# Binding an oily patch on a Solitalea SRPBCC protein

How does a small, soluble protein grip a surface made mostly of aromatic and aliphatic side chains? That is the problem posed by this site on a ligand-binding SRPBCC domain-containing protein from Solitalea, where a hydrophobic helical stretch lies beside phenylalanines and an occasional lysine. All structures and binding outcomes here are predictions from modelled complexes, not measurements.

The target, possibly one domain of the full protein: MRIYITTKINQKPDRVFSLFNKELFLALVPPGLKVQLLRFDGCKTGDEVHLLIKFPFAEQKWFSKITAHSFSDSNYSFIDEGIELPFFIKQWKHIHTVKSGESDNCSEIIDDISFESGSIIIGWLVYPFLYFTFLYRRPIYKQFLDV

The starting binder, a 94-residue helical miniprotein: MDEAVEFLLFLIFSVKDERARRILIEALRILANITDEDEEEEFKEIREKIEELSGEDNEGLKEWLEHLLAQFESMDEDQKEELKEKFREVLERV

Predicted complex (target, then binder):
Amino acid sequence: MRIYITTKINQKPDRVFSLFNKELFLALVPPGLKVQLLRFDGCKTGDEVHLLIKFPFAEQKWFSKITAHSFSDSNYSFIDEGIELPFFIKQWKHIHTVKSGESDNCSEIIDDISFESGSIIIGWLVYPFLYFTFLYRRPIYKQFLDV
Amino acid sequence: MDEAVEFLLFLIFSVKDERARRILIEALRILANITDEDEEEEFKEIREKIEELSGEDNEGLKEWLEHLLAQFESMDEDQKEELKEKFREVLERV
Repeated sequence: MRIYITTKINQKPDRVFSLFNKELFLALVPPGLKVQLLRFDGCKTGDEVHLLIKFPFAEQKWFSKITAHSFSDSNYSFIDEGIELPFFIKQWKHIHTVKSGESDNCSEIIDDISFESGSIIIGWLVYPFLYFTFLYRRPIYKQFLDV
Repeated sequence: MDEAVEFLLFLIFSVKDERARRILIEALRILANITDEDEEEEFKEIREKIEELSGEDNEGLKEWLEHLLAQFESMDEDQKEELKEKFREVLERV
């Protein structure tokens, strides 16, 4: 299943990407989710990000590894893949891209997500939940980066 | 426990607004008991309940429910019955 979300930012790509740090990733957590950041290495191949998502009656691990990256002045991309995932996700691949937008002074942030669940029914239930989780990033990106 | 049932319980208990949680549970109850003859009228009732969800905090739940209705409408009868059984199992636990 695939989620593909773009966000337009009125800043140059290198400036936008320079702010892809621990602070931004914590700000992107949706309202109502409690998250403990256990590890944050960065966005380069071999780096890992470890989250513990705290629900009232359960905790869920979301551990990912950066499997590839490609950085240039006008196009920054990196791929995170799931190592250990919540029970409703069996496979996770997230391609992050920050590239030039309509002009050199504008950027597009692309969240390109592929995931699989344990069955087709679980996938149908999980898809809109994940879609919203990542759609909530758009206003946060603008608040944090479009200054 | 079945993973679909576990996900639905997880979703229900993740909704902070008590009124919104009750709307979610009621929508699942309507779908669990829906018949072919009642489908159009019951979907209308669920959509009216979805419109009662106000505020930005409930926009995600509103869209999740609208997506669920669209998917349910497109399912074959075997898929619908399997999903209804998941809803019934969830409703026994809430």

Each design adds mutations to the incumbent, the best binder so far, and is compared with it.

## Helix 1 and its neighbours

What do E3R and F7G, both in binder helix 1, do? They are predicted to impair binding severely, leaving no reliable pose. E3 forms a salt bridge with the target's K90, while F7 nestles among the target's F87, F88, L125, V126 and F129. Arginine brings like charges together and glycine removes the ring, so either could be responsible.

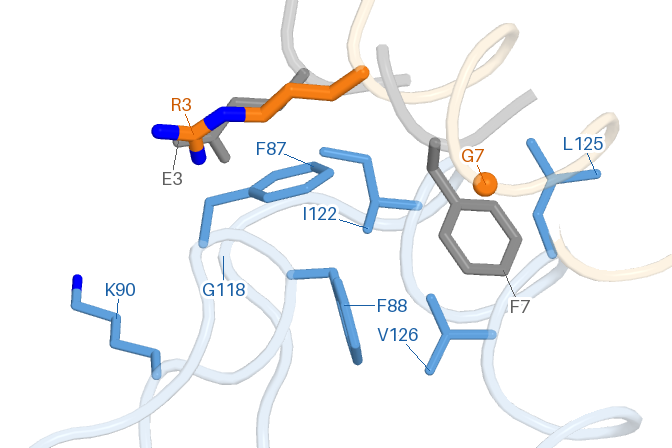
F7G and E3R near the target's F87, F88, K90 and L125, with old side chains gray, new ones orange and target residues blue. Throughout, dashed lines are the polar contacts of just the one model drawn; the text counts only contacts that most of the models share.

How does A4D fare with E63L, in helix 4? The modelled interaction gets weaker. D4 gains a hydrogen bond to the target's S119, and L63 keeps the contact with target F132, but F7 loses target F129. A charge beside the target's oily I121 may cost more than the hydrogen bond repays.

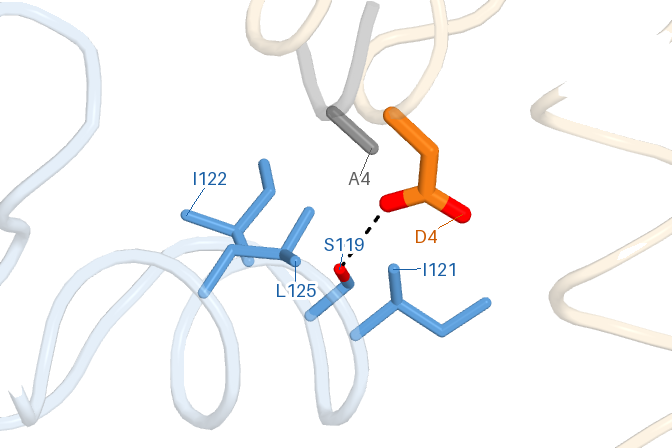
A4D beside the target's S119, I121, I122 and L125.

What about A4Q with E82Q, in helix 5? This design is much less likely to bind, by the model, and has no dependable placement. A4 only grazes the target's I121, I122 and L125, while E82 rests against target I121. Glutamine may crowd position 4, though the cause remains unresolved.

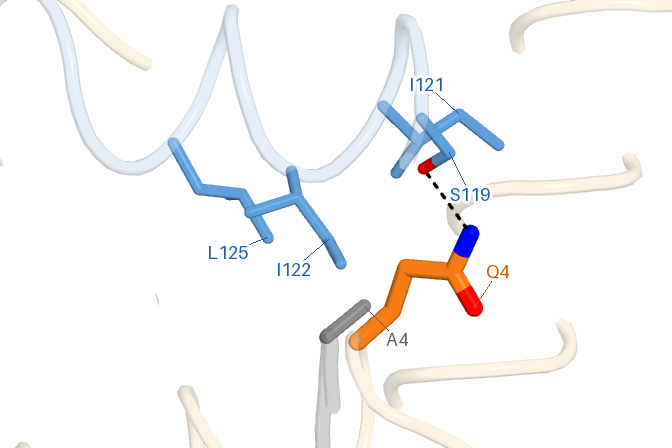
A4Q with the target's I121, I122 and L125.

What happens with F7I and L8I? They are expected to hurt badly, and no convincing complex emerges. F7 and L8 both normally touch the target's L125. Isoleucine is also hydrophobic, but branches near the backbone, suggesting that shape matters as well as oiliness.

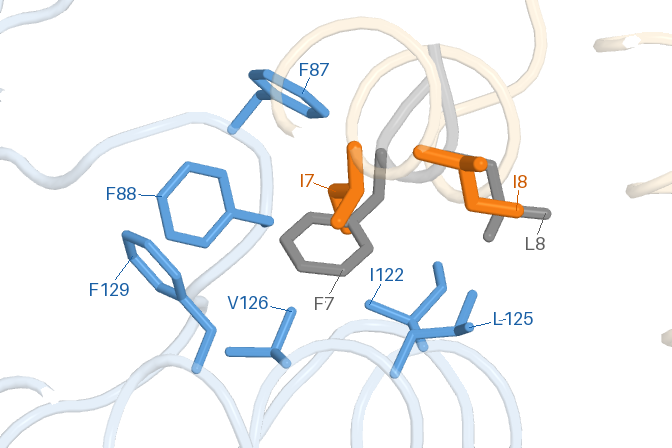
F7I and L8I near the target's F87, F88, L125 and F129.

## The loop after helix 1, and helix 4

What follows from K16E in the loop and L68I in helix 4? The modelled interaction gets stronger. Position 16 trades a contact with the target's G32 for a salt bridge to its K34, and I68 settles against target L125, which leucine only brushed. Charge pairing and closer packing may both contribute. This design becomes the incumbent.

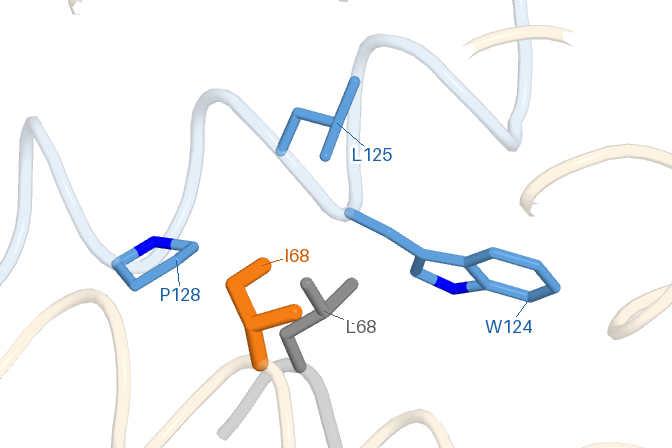
L68I beside the target's W124, L125 and P128.

Where do E63L and W64Y lead? Predicted binding is essentially unchanged, so the incumbent stays. L63 still meets the target's F132. Y64 loses tryptophan's packing against target L125 but keeps the hydrogen bond to its backbone, along with contacts to target P128 and F129. Tyrosine appears to be a workable substitute.

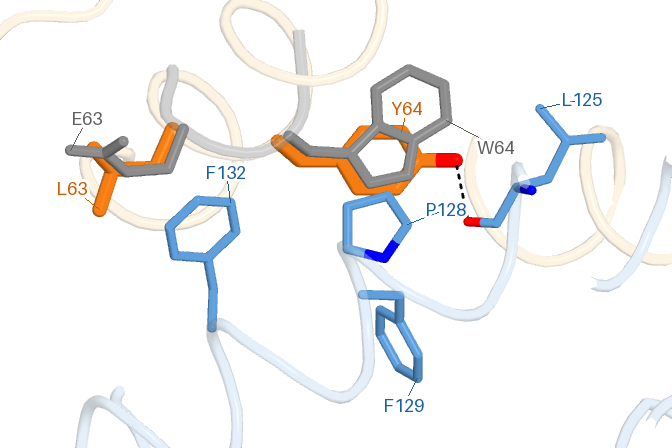
W64Y and E63L with the target's L125, P128, F129 and F132.

How does the binder take E3K with Q71A, in helix 4? The pair is predicted to impair binding. K3 lies against the target's I122 without the salt bridge to target K90, while A71 still touches target W124. Charge reversal is a plausible cause, although the smaller side chain at 71 may contribute.

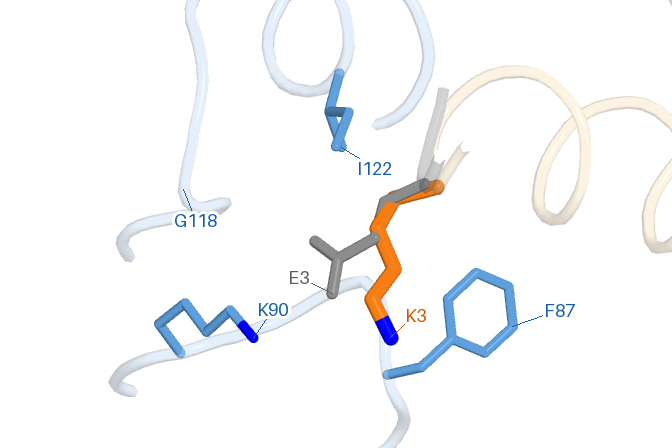
E3K near the target's F87, K90 and I122.

## Across helices 1 and 4

What is the effect of L8E and L9V? Binding becomes far less likely, by the model, which finds no trustworthy pose. L8 leans on the target's L125, whereas L9 has no consistent target partner in the incumbent. Burying a carboxylate against leucine is probably costly, and valine may also unsettle the helix.

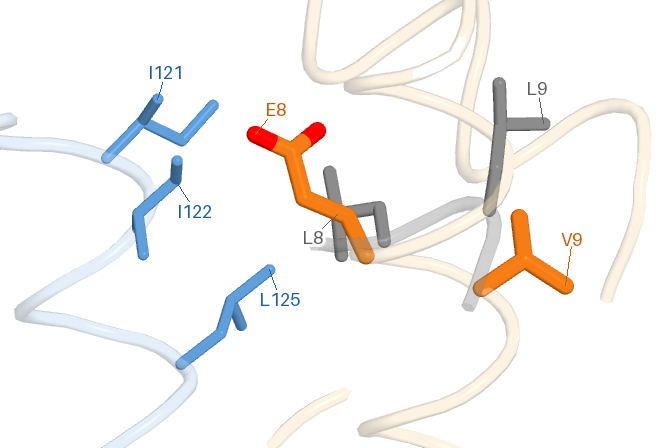
L8E and L9V with the target's I121, I122 and L125.

What do E63Q and W64F bring? The modelled interaction weakens. Q63 retains the target's F132, and F64 retains its P128 and F129. Phenylalanine has no side-chain hydrogen-bond donor, however, and both the bond and the packing to target L125 disappear, which may explain the decline.

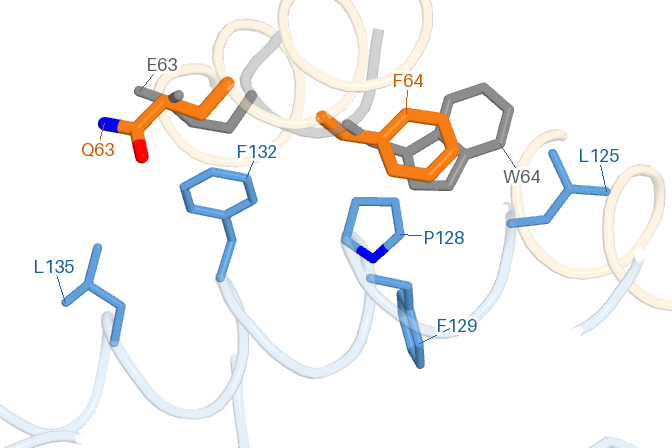
W64F and E63Q near the target's L125, P128, F129 and F132.

And W64F paired with S14L, in helix 1? This combination is expected to hurt. L14 reaches the target's G32, L33 and F129, but F64 keeps only target P128 and again lacks the hydrogen bond. The binder's F13 and I68 also lose target F57 and L125, respectively. The added packing apparently fails to compensate.

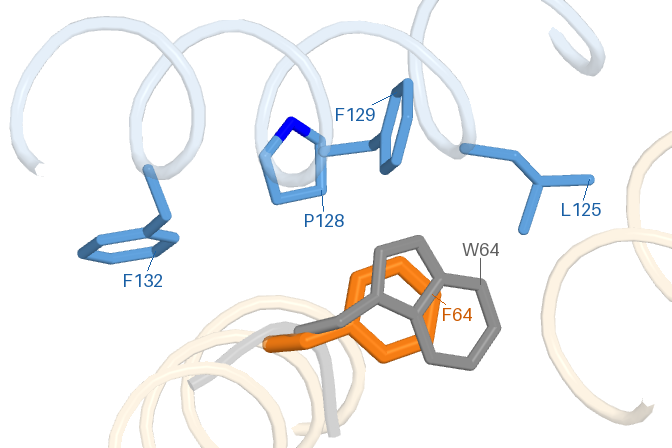
W64F beside the target's L125, P128 and F129.

How do F7V and S14I compare with the incumbent? They make binding less likely, by the model. I14 engages the target's F55 and F57. V7 holds target F87 and F88 and picks up I122, but loses L125, V126 and F129, and the binder's E16 loses its salt bridge. Valine seems too short to span the hollow that phenylalanine fills.

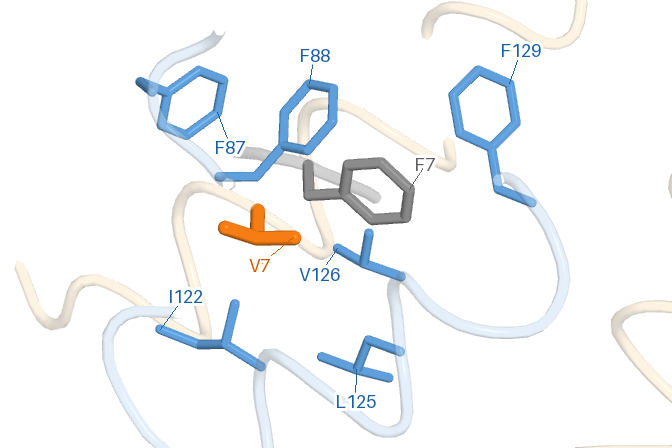
F7V among the target's F87, F88, I122, L125 and F129.

What comes of E3F with F10K? The model predicts a severe loss of binding and cannot place the binder reliably. E3F removes the charge that pairs with the target's K90, and F10K puts a charge where a ring met target F55 and F87. Either mismatch could be to blame.

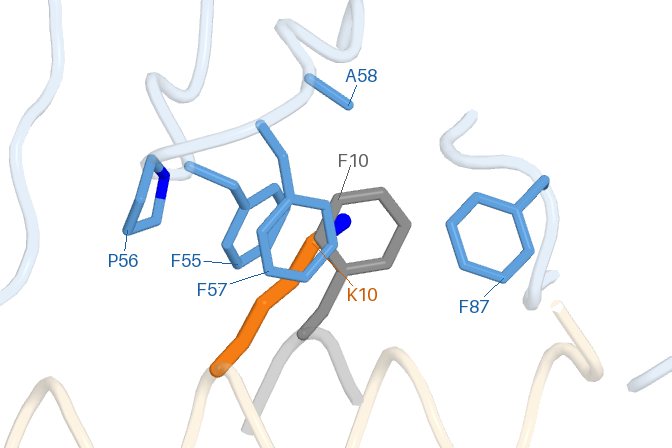
F10K near the target's F55, F57 and F87.

Where do A4I and W64L leave the design? Its modelled interaction is far weaker. I4 touches the target's I121 as well as I122, but L64 loses the hydrogen bond and merely skims target L125 and F129. The binder's H67, E82 and L83 also lose contacts, suggesting that a smaller residue at 64, a bulkier one at 4, or both disturb the wider fit.

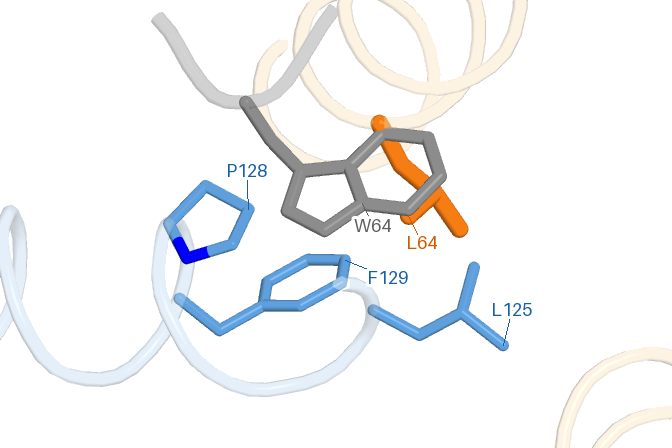
W64L with the target's L125, P128 and F129.

What happens when E63F accompanies W64Y? The pair is predicted to improve binding and joins the incumbent. F63 spreads across the target's P128, Y131 and F132, where glutamate reached only F132. Y64 preserves tryptophan's hydrogen bond and packing, and the binder's E59 gains target F132. The earlier E63L and W64Y design differs only at 63, so the advantage over it belongs to phenylalanine, probably through its broad aromatic face.

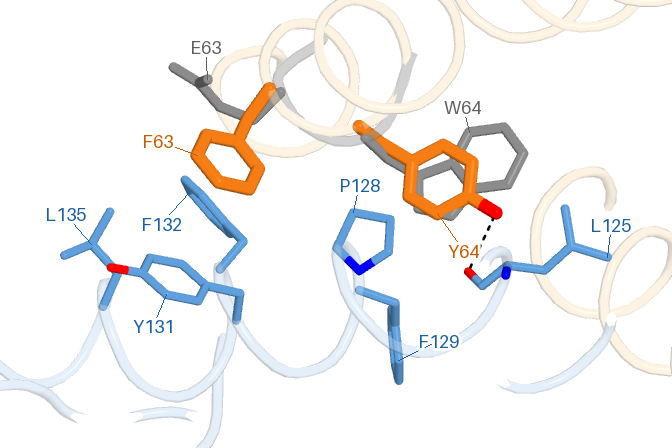
W64Y and E63F beside the target's L125, P128, F129, Y131 and F132.

## The ends of helix 1 and beyond

What do S14M and the loop mutation D36P do? Predicted binding stays about level, and neither is kept. M14 meets the target's F129, where serine only brushed target P56, and position 36 has no steady target contact before or after. The extra hydrophobic contact brings no evident net benefit.

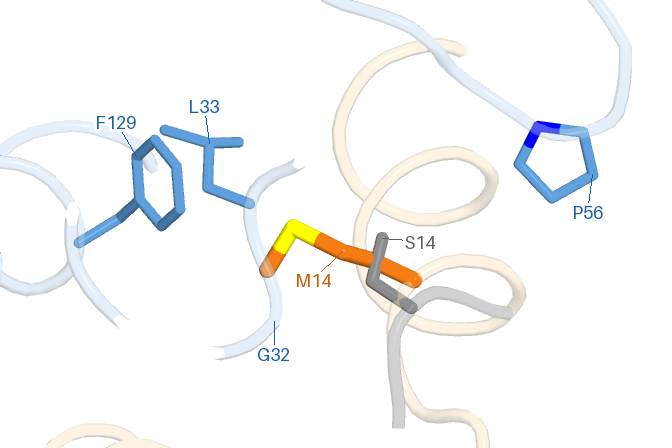
S14M near the target's G32, L33, P56 and F129.

How does E3F fare with Q71A? The modelled interaction gets much weaker. F3 keeps glutamate's contacts with the target's F87 and I122, and A71 still touches target W124, but the salt bridge to target K90 is gone. Every replacement of E3 accompanies a decline, pointing to its charge, though none is tested alone.

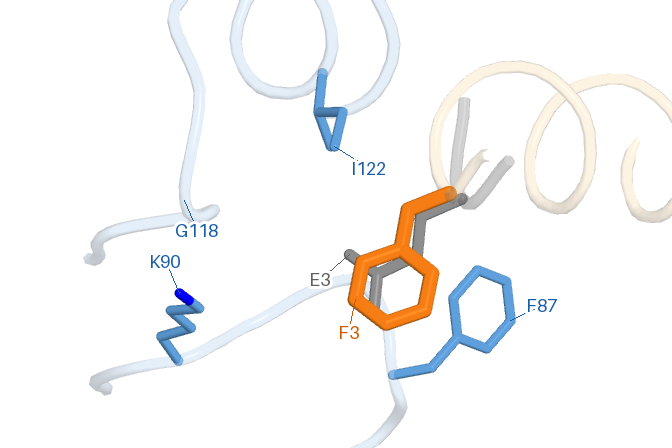
E3F beside the target's F87, K90 and I122.

## What the target asks of a binder

The best design carries K16E, E63F, W64Y and L68I. It is predicted to bind far better than the start, with a confidently modelled interface.

Its sequence: MDEAVEFLLFLIFSVEDERARRILIEALRILANITDEDEEEEFKEIREKIEELSGEDNEGLKFYLEHILAQFESMDEDQKEELKEKFREVLERV

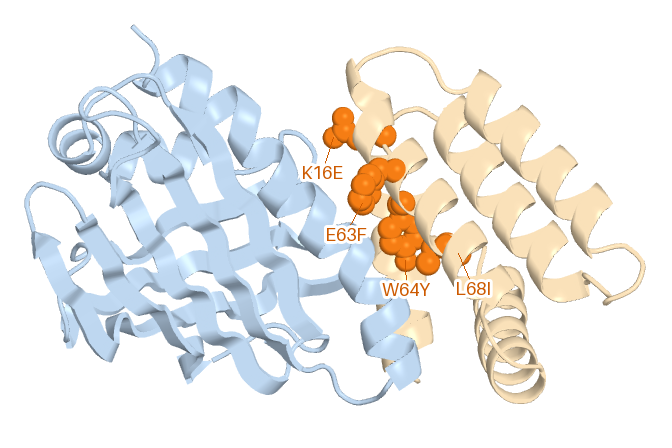
The final complex, with the target pale blue, the binder pale orange and side chains that differ from the start as orange spheres.

The predictions favor large aromatics at binder positions 7 and 10, facing the target's phenylalanines, with L8 and I68 against target L125. Position 63 suits phenylalanine, covering target P128, Y131 and F132. Position 64 suits tyrosine or tryptophan, rings that can hydrogen-bond to the backbone of target L125. Position 3 appears to need an acid opposite target K90. The case for E16 is less certain, since it arrives with I68 and its salt bridge is not among the final contacts.

Because the mutations come in pairs, most individual preferences are inferences. On that basis, the predictions argue against enlarging A4, shrinking F7, placing charges at 8 or 10, or losing the donor at 64, and they show no net reward for extra bulk at 14.